# Designing a minibinder against a Malassezia protein

The target is a ribosomal protein/NADH dehydrogenase domain-containing protein from Malassezia.

Target sequence: MPSARELATVLEFLQTGAASRRLPGVKSLQFRVPKKFSDRRDWTLMRRELPRLVYANPALQVDVEHPNDEPPSMQVQFSNMPARTIVFGEKNASDIVRELMTMAQFTEKPASS

Starting binder, the first baseline: MSEDDEFFSPEEREEVEKNYEKLMKKTEGNPKAFRKLLVKILSQVPEEELSPRSREIKELFKKNGLFEKYLKKQ

Predicted structure:
């Protein structure tokens, strides 16, 4: 069992990446990824980036599914705009997070001036 | 010029990553299990050890009822 200091260090680690950002206009995320992480990108996304998102966004709903024979993707549900899908394709985990953050900015900004 | 100045040394990073992976591996990629674990961690770390940002996040966990949901009095 880690000490309180070690646990505090883990919490700081969760805040060191781009995924550690609030997404107030995002209602839910649904990850559709292979059950076995034969792809380093999927492992990084699910084991490193997703926990950062969850930590920064306590109200965000997150579901994980493992469909067969589908390209891996993340579905994004917004409070006030139509759902969107990020197909992972050749993107690395950082690219996927960046796309999500860009989409989330549109839900926060009214008209930019 | 300002940069992120809270950067783990390579050895510190390796140590925290090992602790992180041990904790998160038990959750098996289950987002609800992550959230339950985080509530436990936040309840065990003294306020003075929490960064200002982690204190803000803890308040958000409280506002969303996550401590009531995942921490029982008994």
């Amino acid at each position: 069992m880690p000490s309180a200091r070690e646990l505090a260090t883990v919490l700081e680690f969760l805040q060191t990446g781009a995924a550690s950002r609030r997404l107030p206009g995002v209602k839910s995320l649904q990850f559709r990824v292979p059950k076995k992480f034969s792809d380093r990108r999927d492992w990084t996304l699910m084991r490193r980036e997703l926990p950062r998102l969850v930590y920064a966004n306590p109200a965000l709903q997150v579901d994980v599914e493992h469909p067969n024979d589908e390209p891996p993707s993340m579905q994004v549900q917004f409070s006030n705009m139509p759902a969107r899908t990020i197909v992972f394709g050749e993107k690395n985990a950082s690219d996927i997070v960046r796309e999500l953050m860009t989409m989330a900015q549109f839900t926060e900004k009214p008209a930019s001036s | 010029m300002s940069e992120d100045d809270e950067f783990f040394s390579p050895e510190e990073r390796e140590e925290v990553e090992k602790n992180y992976e041990k904790l998160m591996k038990k959750t098996e990629g289950n987002p609800k299990a992550f959230r339950k674990l985080l509530v436990k961690i936040l309840s065990q770390v003294p306020e003075e050890e929490l960064s200002p940002r982690s204190r803000e996040i803890k308040e958000l966990f409280k506002k969303n009822g996550l401590f009531e949901k995942y921490l029982k009095k008994q």

Every structure and binding effect here, however plausible, is computed rather than measured.

## Variant 1

The binder's helix 2 takes arginine in place of Glu17 and phenylalanine in place of Tyr20. Both original residues touch the target's Phe13; Glu17 pairs with its Arg48, and Tyr20 hydrogen-bonds to its Arg47 backbone. Which binds more tightly, variant or baseline?

Result: The baseline, by prediction. Phe20 keeps the packing without the hydrogen bond, while Arg17 probably repels the target's Arg48.

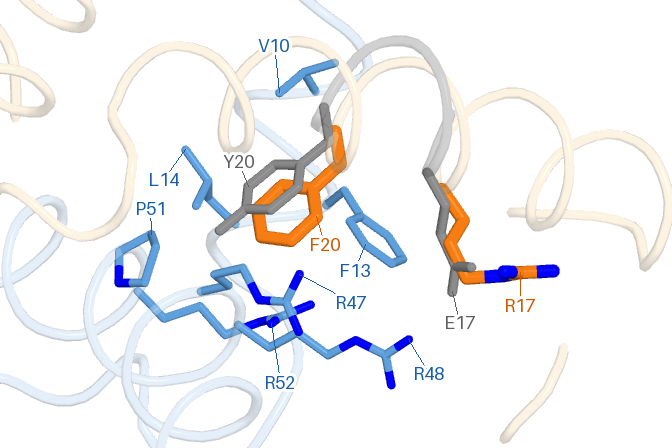
Arginine at 17 and phenylalanine at 20 near target Phe13 and Arg48, with old side chains gray, new ones orange and target residues blue. Each close-up shows one of several predicted models, with close polar atoms joined by dashes; the text goes by what most predictions agree on, which may be fewer bonds.

## Variant 2

Take lysine in place of Glu17, arginine in place of Leu42 (helix 3) and serine in place of Arg53 (helix 4). The originals contact the target's Arg48, Tyr55 and Ser20, respectively. Does affinity survive?

Result: No, predicted affinity drops sharply. No reliable bound structure emerges, so contacts cannot identify the cause.

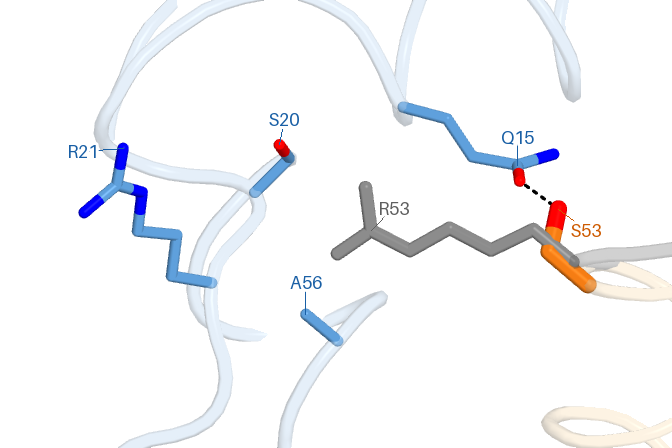
Serine in place of Arg53, near target Gln15 and Ser20.

## Variant 3

The binder's Phe34 (helix 3) rests on target Pro51, and its Leu60 (helix 4) on target Arg22 and Pro58. How would it fare with methionine in place of Phe34 and glutamate in place of Leu60?

Result: Likely better, and this becomes the baseline. Flexible Met34 reaches the target's Leu50, Pro51 and Val54, while Glu60 forms a salt bridge with its Arg22. Either could explain the predicted gain.

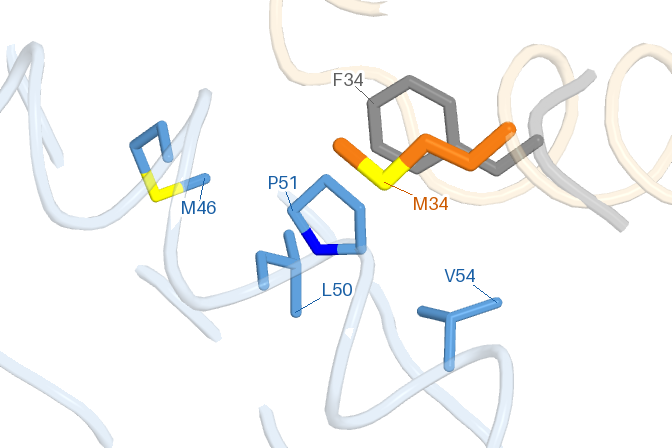
Methionine in place of Phe34, near target Leu50, Pro51 and Val54.

## Variant 4

Helix 2 takes isoleucine in place of Arg13, which grazes target Phe13, and methionine in place of Tyr20, which lies against target Phe13, Leu14 and Arg48. Does binding improve, suffer or hold?

Result: It is predicted to hold, and the baseline stays. Ile13 makes no lasting contact. Met20 covers the target's Val10, Phe13 and Leu14, suggesting that a ring is optional here.

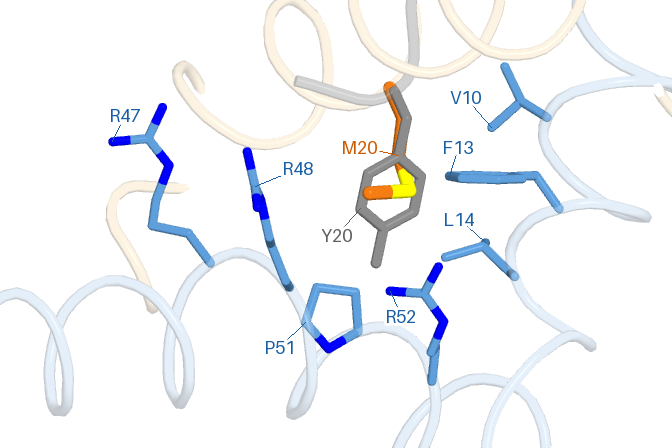
Methionine in place of Tyr20, near target Val10, Phe13 and Leu14.

## Variant 5

The binder's loop residue Val45 touches target Leu7 and Ala8; its Leu66 (helix 5) touches target Pro58. Is arginine in place of Val45, with asparagine in place of Leu66, a help, a hindrance or neither?

Result: A predicted hindrance. Arg45 bonds to the target's Ala4 backbone but leaves Leu7, and Asn66 only skims Pro58. Polar groups may suit these nonpolar spots poorly.

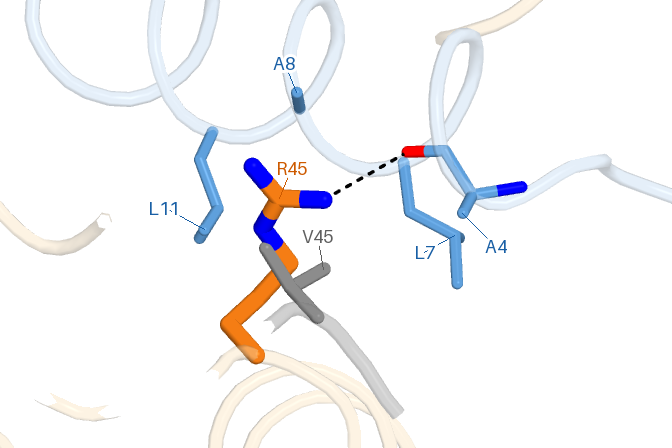
Arginine in place of Val45, near target Ala4, Leu7 and Ala8.

## Variant 6

Consider arginine in place of Lys22 (helix 2), which has no stable contact, and alanine in place of Ser54 (helix 4), which hydrogen-bonds to target Gln15 and Tyr55. Which binds more tightly, variant or baseline?

Result: Neither; the predictions look equivalent, so the baseline stands. The binder's Arg22 stays unengaged, and Ala54 bonds to target Gln15 through its backbone. The hydroxyl seems dispensable.

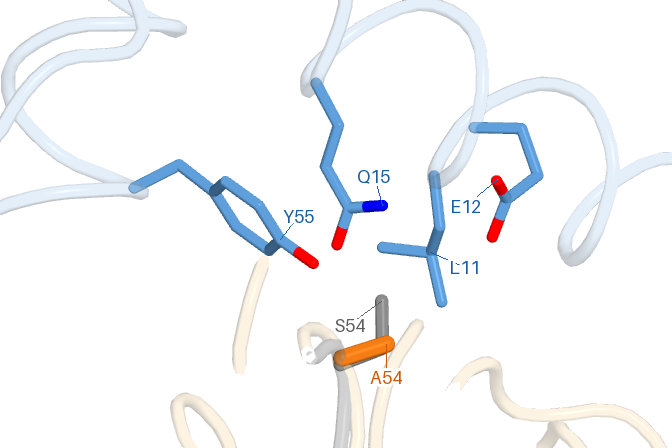
Alanine in place of Ser54, near target Gln15 and Tyr55.

## Variant 7

The binder takes tryptophan in place of the unengaged Phe7 (helix 1), aspartate in place of Glu15 (helix 2), which sits near target Glu6, and phenylalanine in place of Leu66, on target Pro58. Is affinity intact?

Result: Yes, as modelled, and the baseline stays. Trp7 reaches target Thr16 and Asp15 escapes the like charge, but Phe66 only brushes Pro58. Gains and losses may cancel.

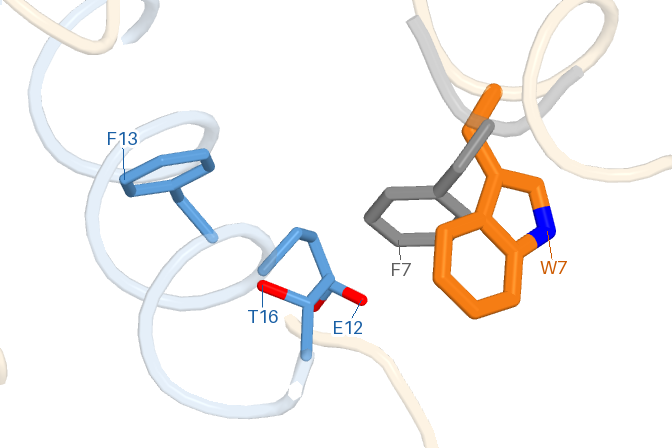
Tryptophan in place of Phe7, near target Phe13 and Thr16.

## Variant 8

The binder's Phe8 (loop) and Glu17 touch target Phe13, and Glu60 pairs with target Arg22. How would it fare with leucine in place of Phe8, phenylalanine in place of Glu17 and aspartate in place of Glu60?

Result: Worse, by prediction. Asp60 keeps the salt bridge and Phe17 meets the target's Phe13 and Arg48, but Leu8 disengages. That lost packing may contribute.

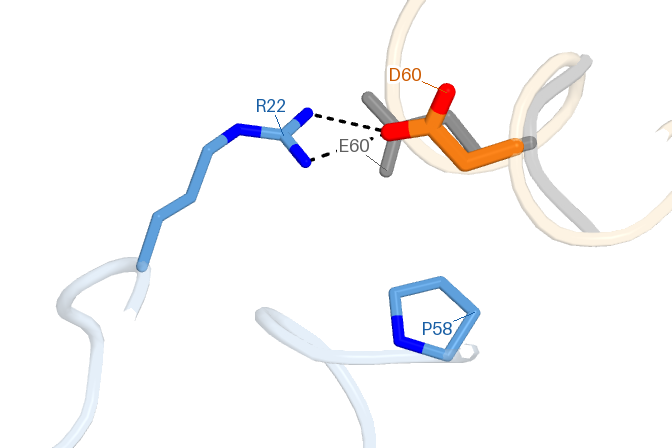
Aspartate in place of Glu60, near target Arg22 and Pro58.

## Variant 9

Try threonine in place of Glu17, on target Phe13, and phenylalanine in place of Leu38 (helix 3), on target Tyr55. Does binding improve, suffer or hold?

Result: It is expected to hold, leaving the baseline unchanged. Phe38 spreads across the target's Leu14, Pro51, Val54 and Tyr55, perhaps offsetting Thr17's fainter contact.

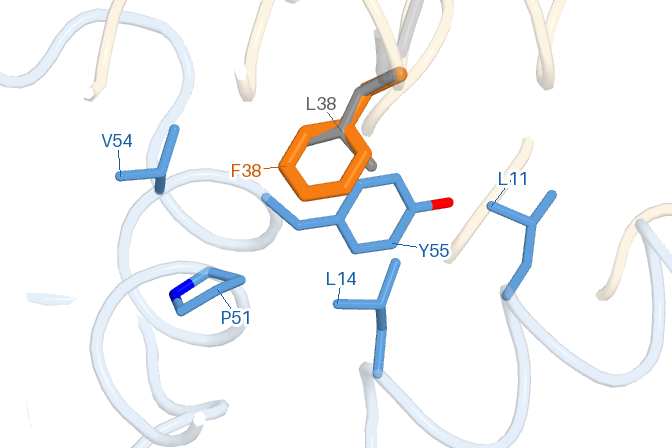
Phenylalanine in place of Leu38, near target Leu14, Pro51, Val54 and Tyr55.

## Variant 10

The binder's Tyr20 now hydrogen-bonds to the target's Arg48 backbone, and its Ile41 (helix 3) touches target Leu7 and Leu11. What is your verdict on phenylalanine in place of Tyr20 with methionine in place of Ile41?

Result: A predicted help, and both changes carry forward. Phe20 keeps its packing without the bond, and the longer Met41 adds target Val10, plausibly filling this hydrophobic patch better. In hindsight, Arg17 looks the likelier liability in variant 1.

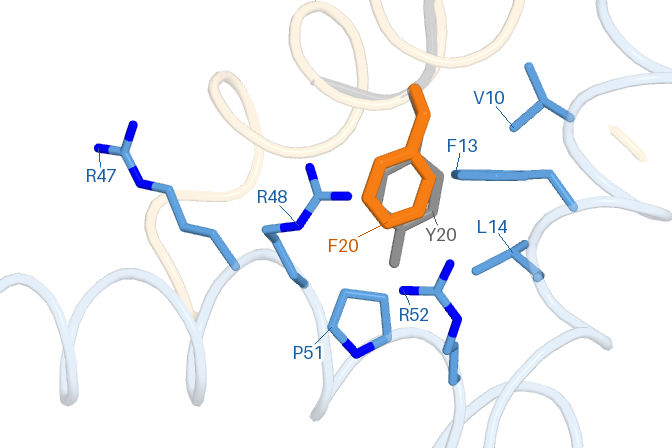
Phenylalanine in place of Tyr20, near target Phe13, Leu14 and Arg48.

## Variant 11

Helix 3 takes isoleucine in place of Leu38, on target Tyr55, and leucine in place of Met41, on target Leu7, Val10 and Leu11. Which binds more tightly, variant or baseline?

Result: The baseline, as computed. Ile38 keeps Tyr55, but Leu41 misses Val10. Shorter reach may matter, as may isoleucine's branching near the helical backbone.

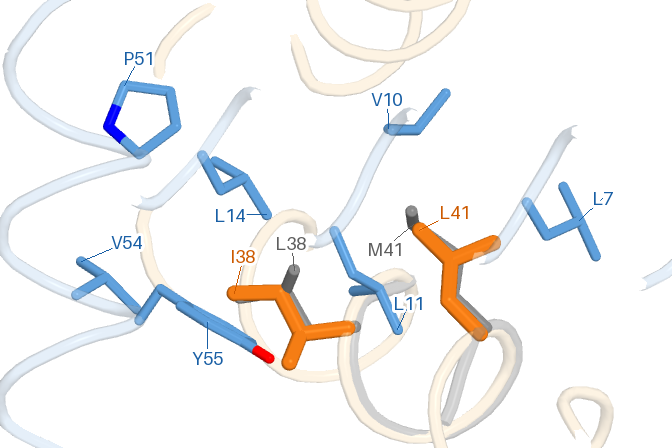
Isoleucine at 38 and leucine at 41, near target Leu7, Val10, Leu11 and Tyr55.

## Variant 12

The binder takes alanine in place of Asp4 and leucine in place of Phe7, both unengaged in helix 1, plus histidine in place of Phe61 (helix 4), on target Tyr55 and Pro58. Is affinity intact?

Result: Predicted affinity actually rises, giving a new baseline. The binder's Ala4 settles on target Phe13 and Thr16, its Leu7 grazes Thr16, and its Glu3 bonds to the target's Gly17 backbone. His61 keeps the old contacts. Losing the charge at 4 may let helix 1 approach.

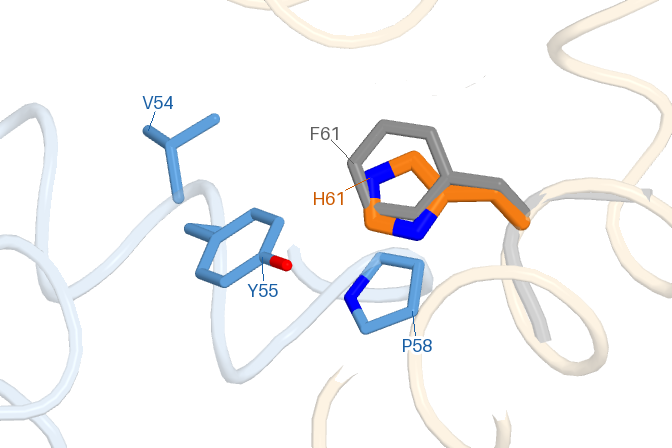
Histidine in place of Phe61, near target Tyr55 and Pro58.

## Variant 13

The binder's loop residue Ser51 hydrogen-bonds to target Glu12, and Leu66 touches target Pro58. How would it fare with leucine in place of Ser51 and glutamate in place of Leu66?

Result: Predictions put it behind the baseline. Leu51 touches Glu12 but has no hydroxyl to offer, Glu66 scarcely meets Pro58, and the binder's Ser54 loses bonds to target Glu12 and Tyr55. Both substitutions seem chemically mismatched.

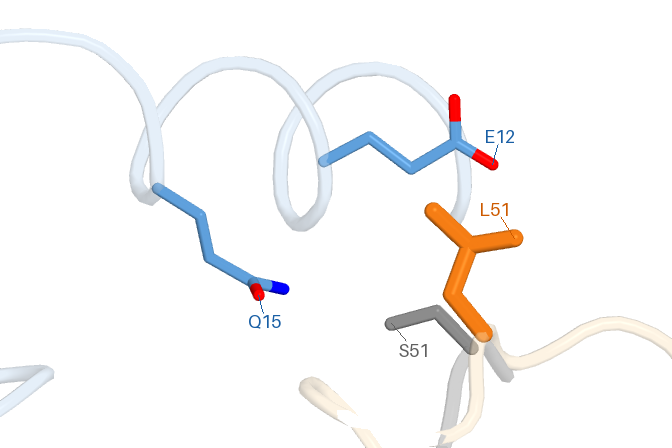
Leucine in place of Ser51, near target Glu12 and Gln15.

## Variant 14

The binder's Arg35 (helix 3) hydrogen-bonds to the backbone of target Val54, Asn57, Pro58 and Leu60. Take glutamine in place of Arg35, and phenylalanine in place of His61, on target Tyr55 and Pro58. Does binding improve, suffer or hold?

Result: It holds in the prediction, and the baseline stays. Phe61 packs as histidine does, while Gln35 loses those bonds. The contacts do not explain why this costs so little.

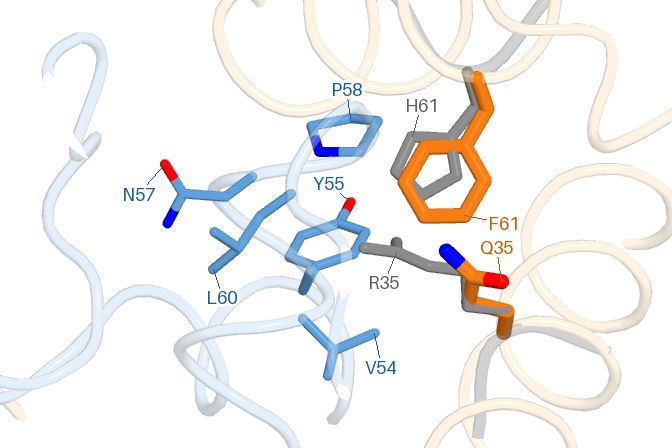
Glutamine at 35 and phenylalanine at 61, near target Val54, Tyr55 and Pro58.

## Variant 15

The binder's Val16 (helix 2) touches target Thr9, Val10 and Phe13, Arg35 makes its backbone bonds, and Gln44 (helix 3) touches target Leu7. What is your verdict on methionine in place of both Val16 and Arg35, with leucine in place of Gln44?

Result: A large predicted hindrance. Leu44 adds target Met1, but Met16 loses Val10, Met35 keeps only packing on Val54, and helix 1 sheds contacts. Given variant 14, the missing Arg35 bonds seem an insufficient explanation.

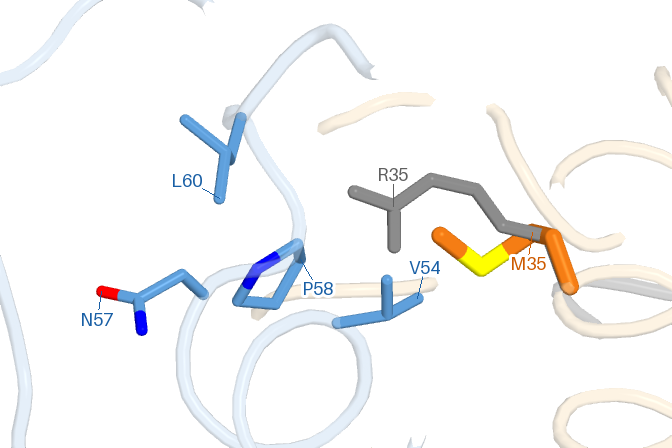
Methionine in place of Arg35, near target Val54, Asn57, Pro58 and Leu60.

## Variant 16

Consider methionine in place of Glu3, which meets target Thr16 and Gly17, and isoleucine in place of Met34, on target Leu50, Pro51 and Val54. Which binds more tightly, variant or baseline?

Result: Neither, by prediction, so the baseline remains. Met3 disengages and Ile34 misses Val54, suggesting those contacts are expendable.

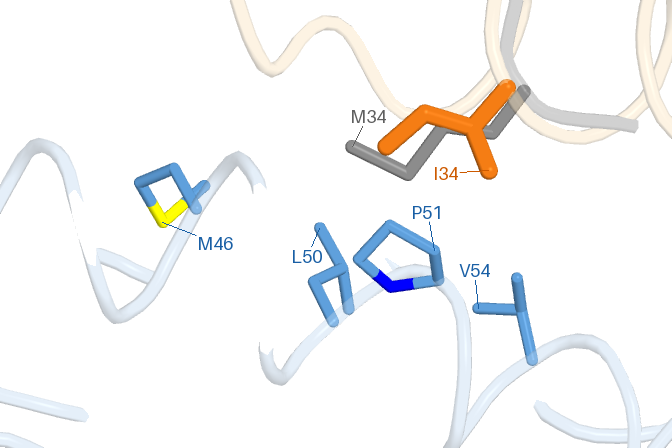
Isoleucine in place of Met34, near target Leu50, Pro51 and Val54.

## Variant 17

The binder takes phenylalanine in place of both Glu28 (loop) and Arg53, and valine in place of Leu38. Glu28 grazes target Phe37 and Arg47, Arg53 bonds to the target's Ser20 backbone, and Leu38 covers target Val54 and Tyr55. Is affinity intact?

Result: No, predicted affinity falls steeply. Phe28 meets Arg47 and Phe53 gains target Ala18, Ala19 and Tyr55, but the Ser20 bond disappears and Val38 loses Val54. Extra aromatic contact apparently cannot compensate.

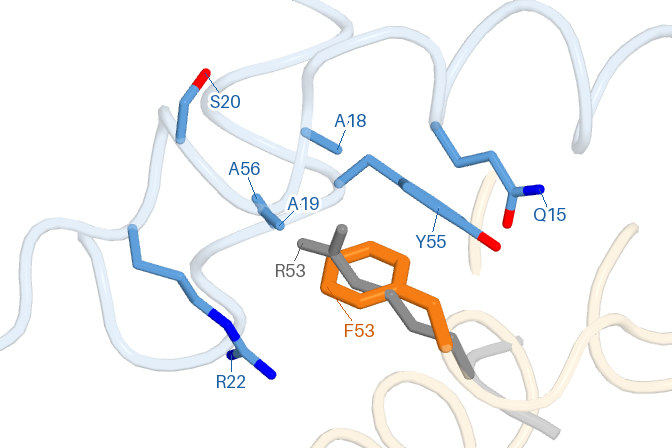
Phenylalanine in place of Arg53, near target Ala18, Ala19, Ser20 and Tyr55.

## Variant 18

The binder's Phe20 covers target Phe13, Leu14 and Arg48; its Asn64 (helix 4) touches target Ala59. How would it fare with isoleucine in place of Phe20 and leucine in place of Asn64?

Result: Worse than the baseline, as modelled. Leu64 adds target Pro58, but Ile20 reaches only target Val10 and Phe13. Losing Leu14, which tyrosine, phenylalanine and methionine all contact, may be the cost.

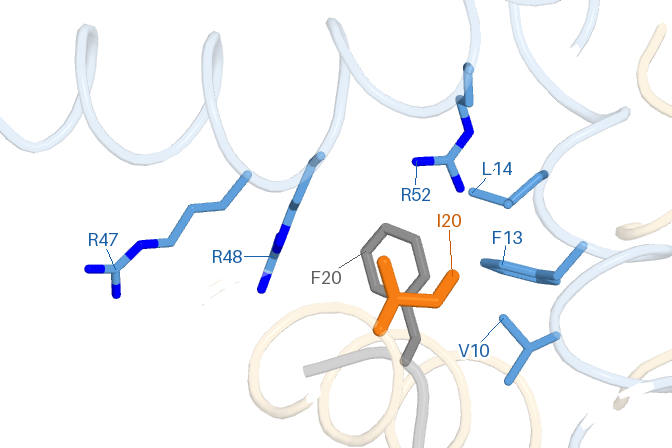
Isoleucine in place of Phe20, near target Val10, Phe13 and Leu14.

## The final design

Variant 12 is the best overall, with a confidently modelled interface and far better predicted binding than the start. It carries Ala4, Leu7, Phe20, Met34, Met41, Glu60 and His61.

Final sequence: MSEADELFSPEEREEVEKNFEKLMKKTEGNPKAMRKLLVKMLSQVPEEELSPRSREIKEEHKKNGLFEKYLKKQ

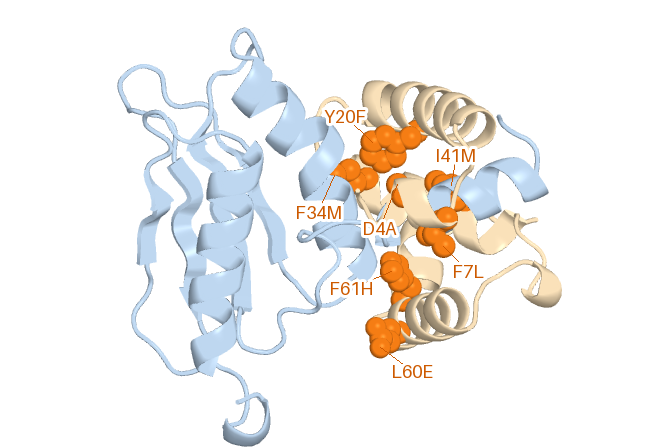
The final complex, target pale blue and binder pale orange, with side chains that differ from the start as orange spheres.

## What this target wants

Since changes always come in groups, preferences at single positions are inferences.

The predictions favor hydrophobic cover for two target patches. Leu7, Val10, Leu11, Phe13 and Leu14 suit the binder's Phe8, Val16, Phe20, Met41 and Val45, with a small Ala4 nearby. The target's Leu50, Pro51, Val54, Tyr55 and Pro58 suit Met34, leucine or phenylalanine at 38, Leu42, a ring at 61 and a nonpolar residue at 66.

Around these patches, they favor the binder's Glu60 opposite target Arg22, Ser51 beside target Glu12 and Arg53 against target Ser20. Binder positions 3 and 54 appear more forgiving, and 35 tolerates glutamine.

The predictions argue against a positive charge at binder position 17, polar residues at 45 or 66, side chains that branch near the backbone at 20 or 38, and replacing Arg53.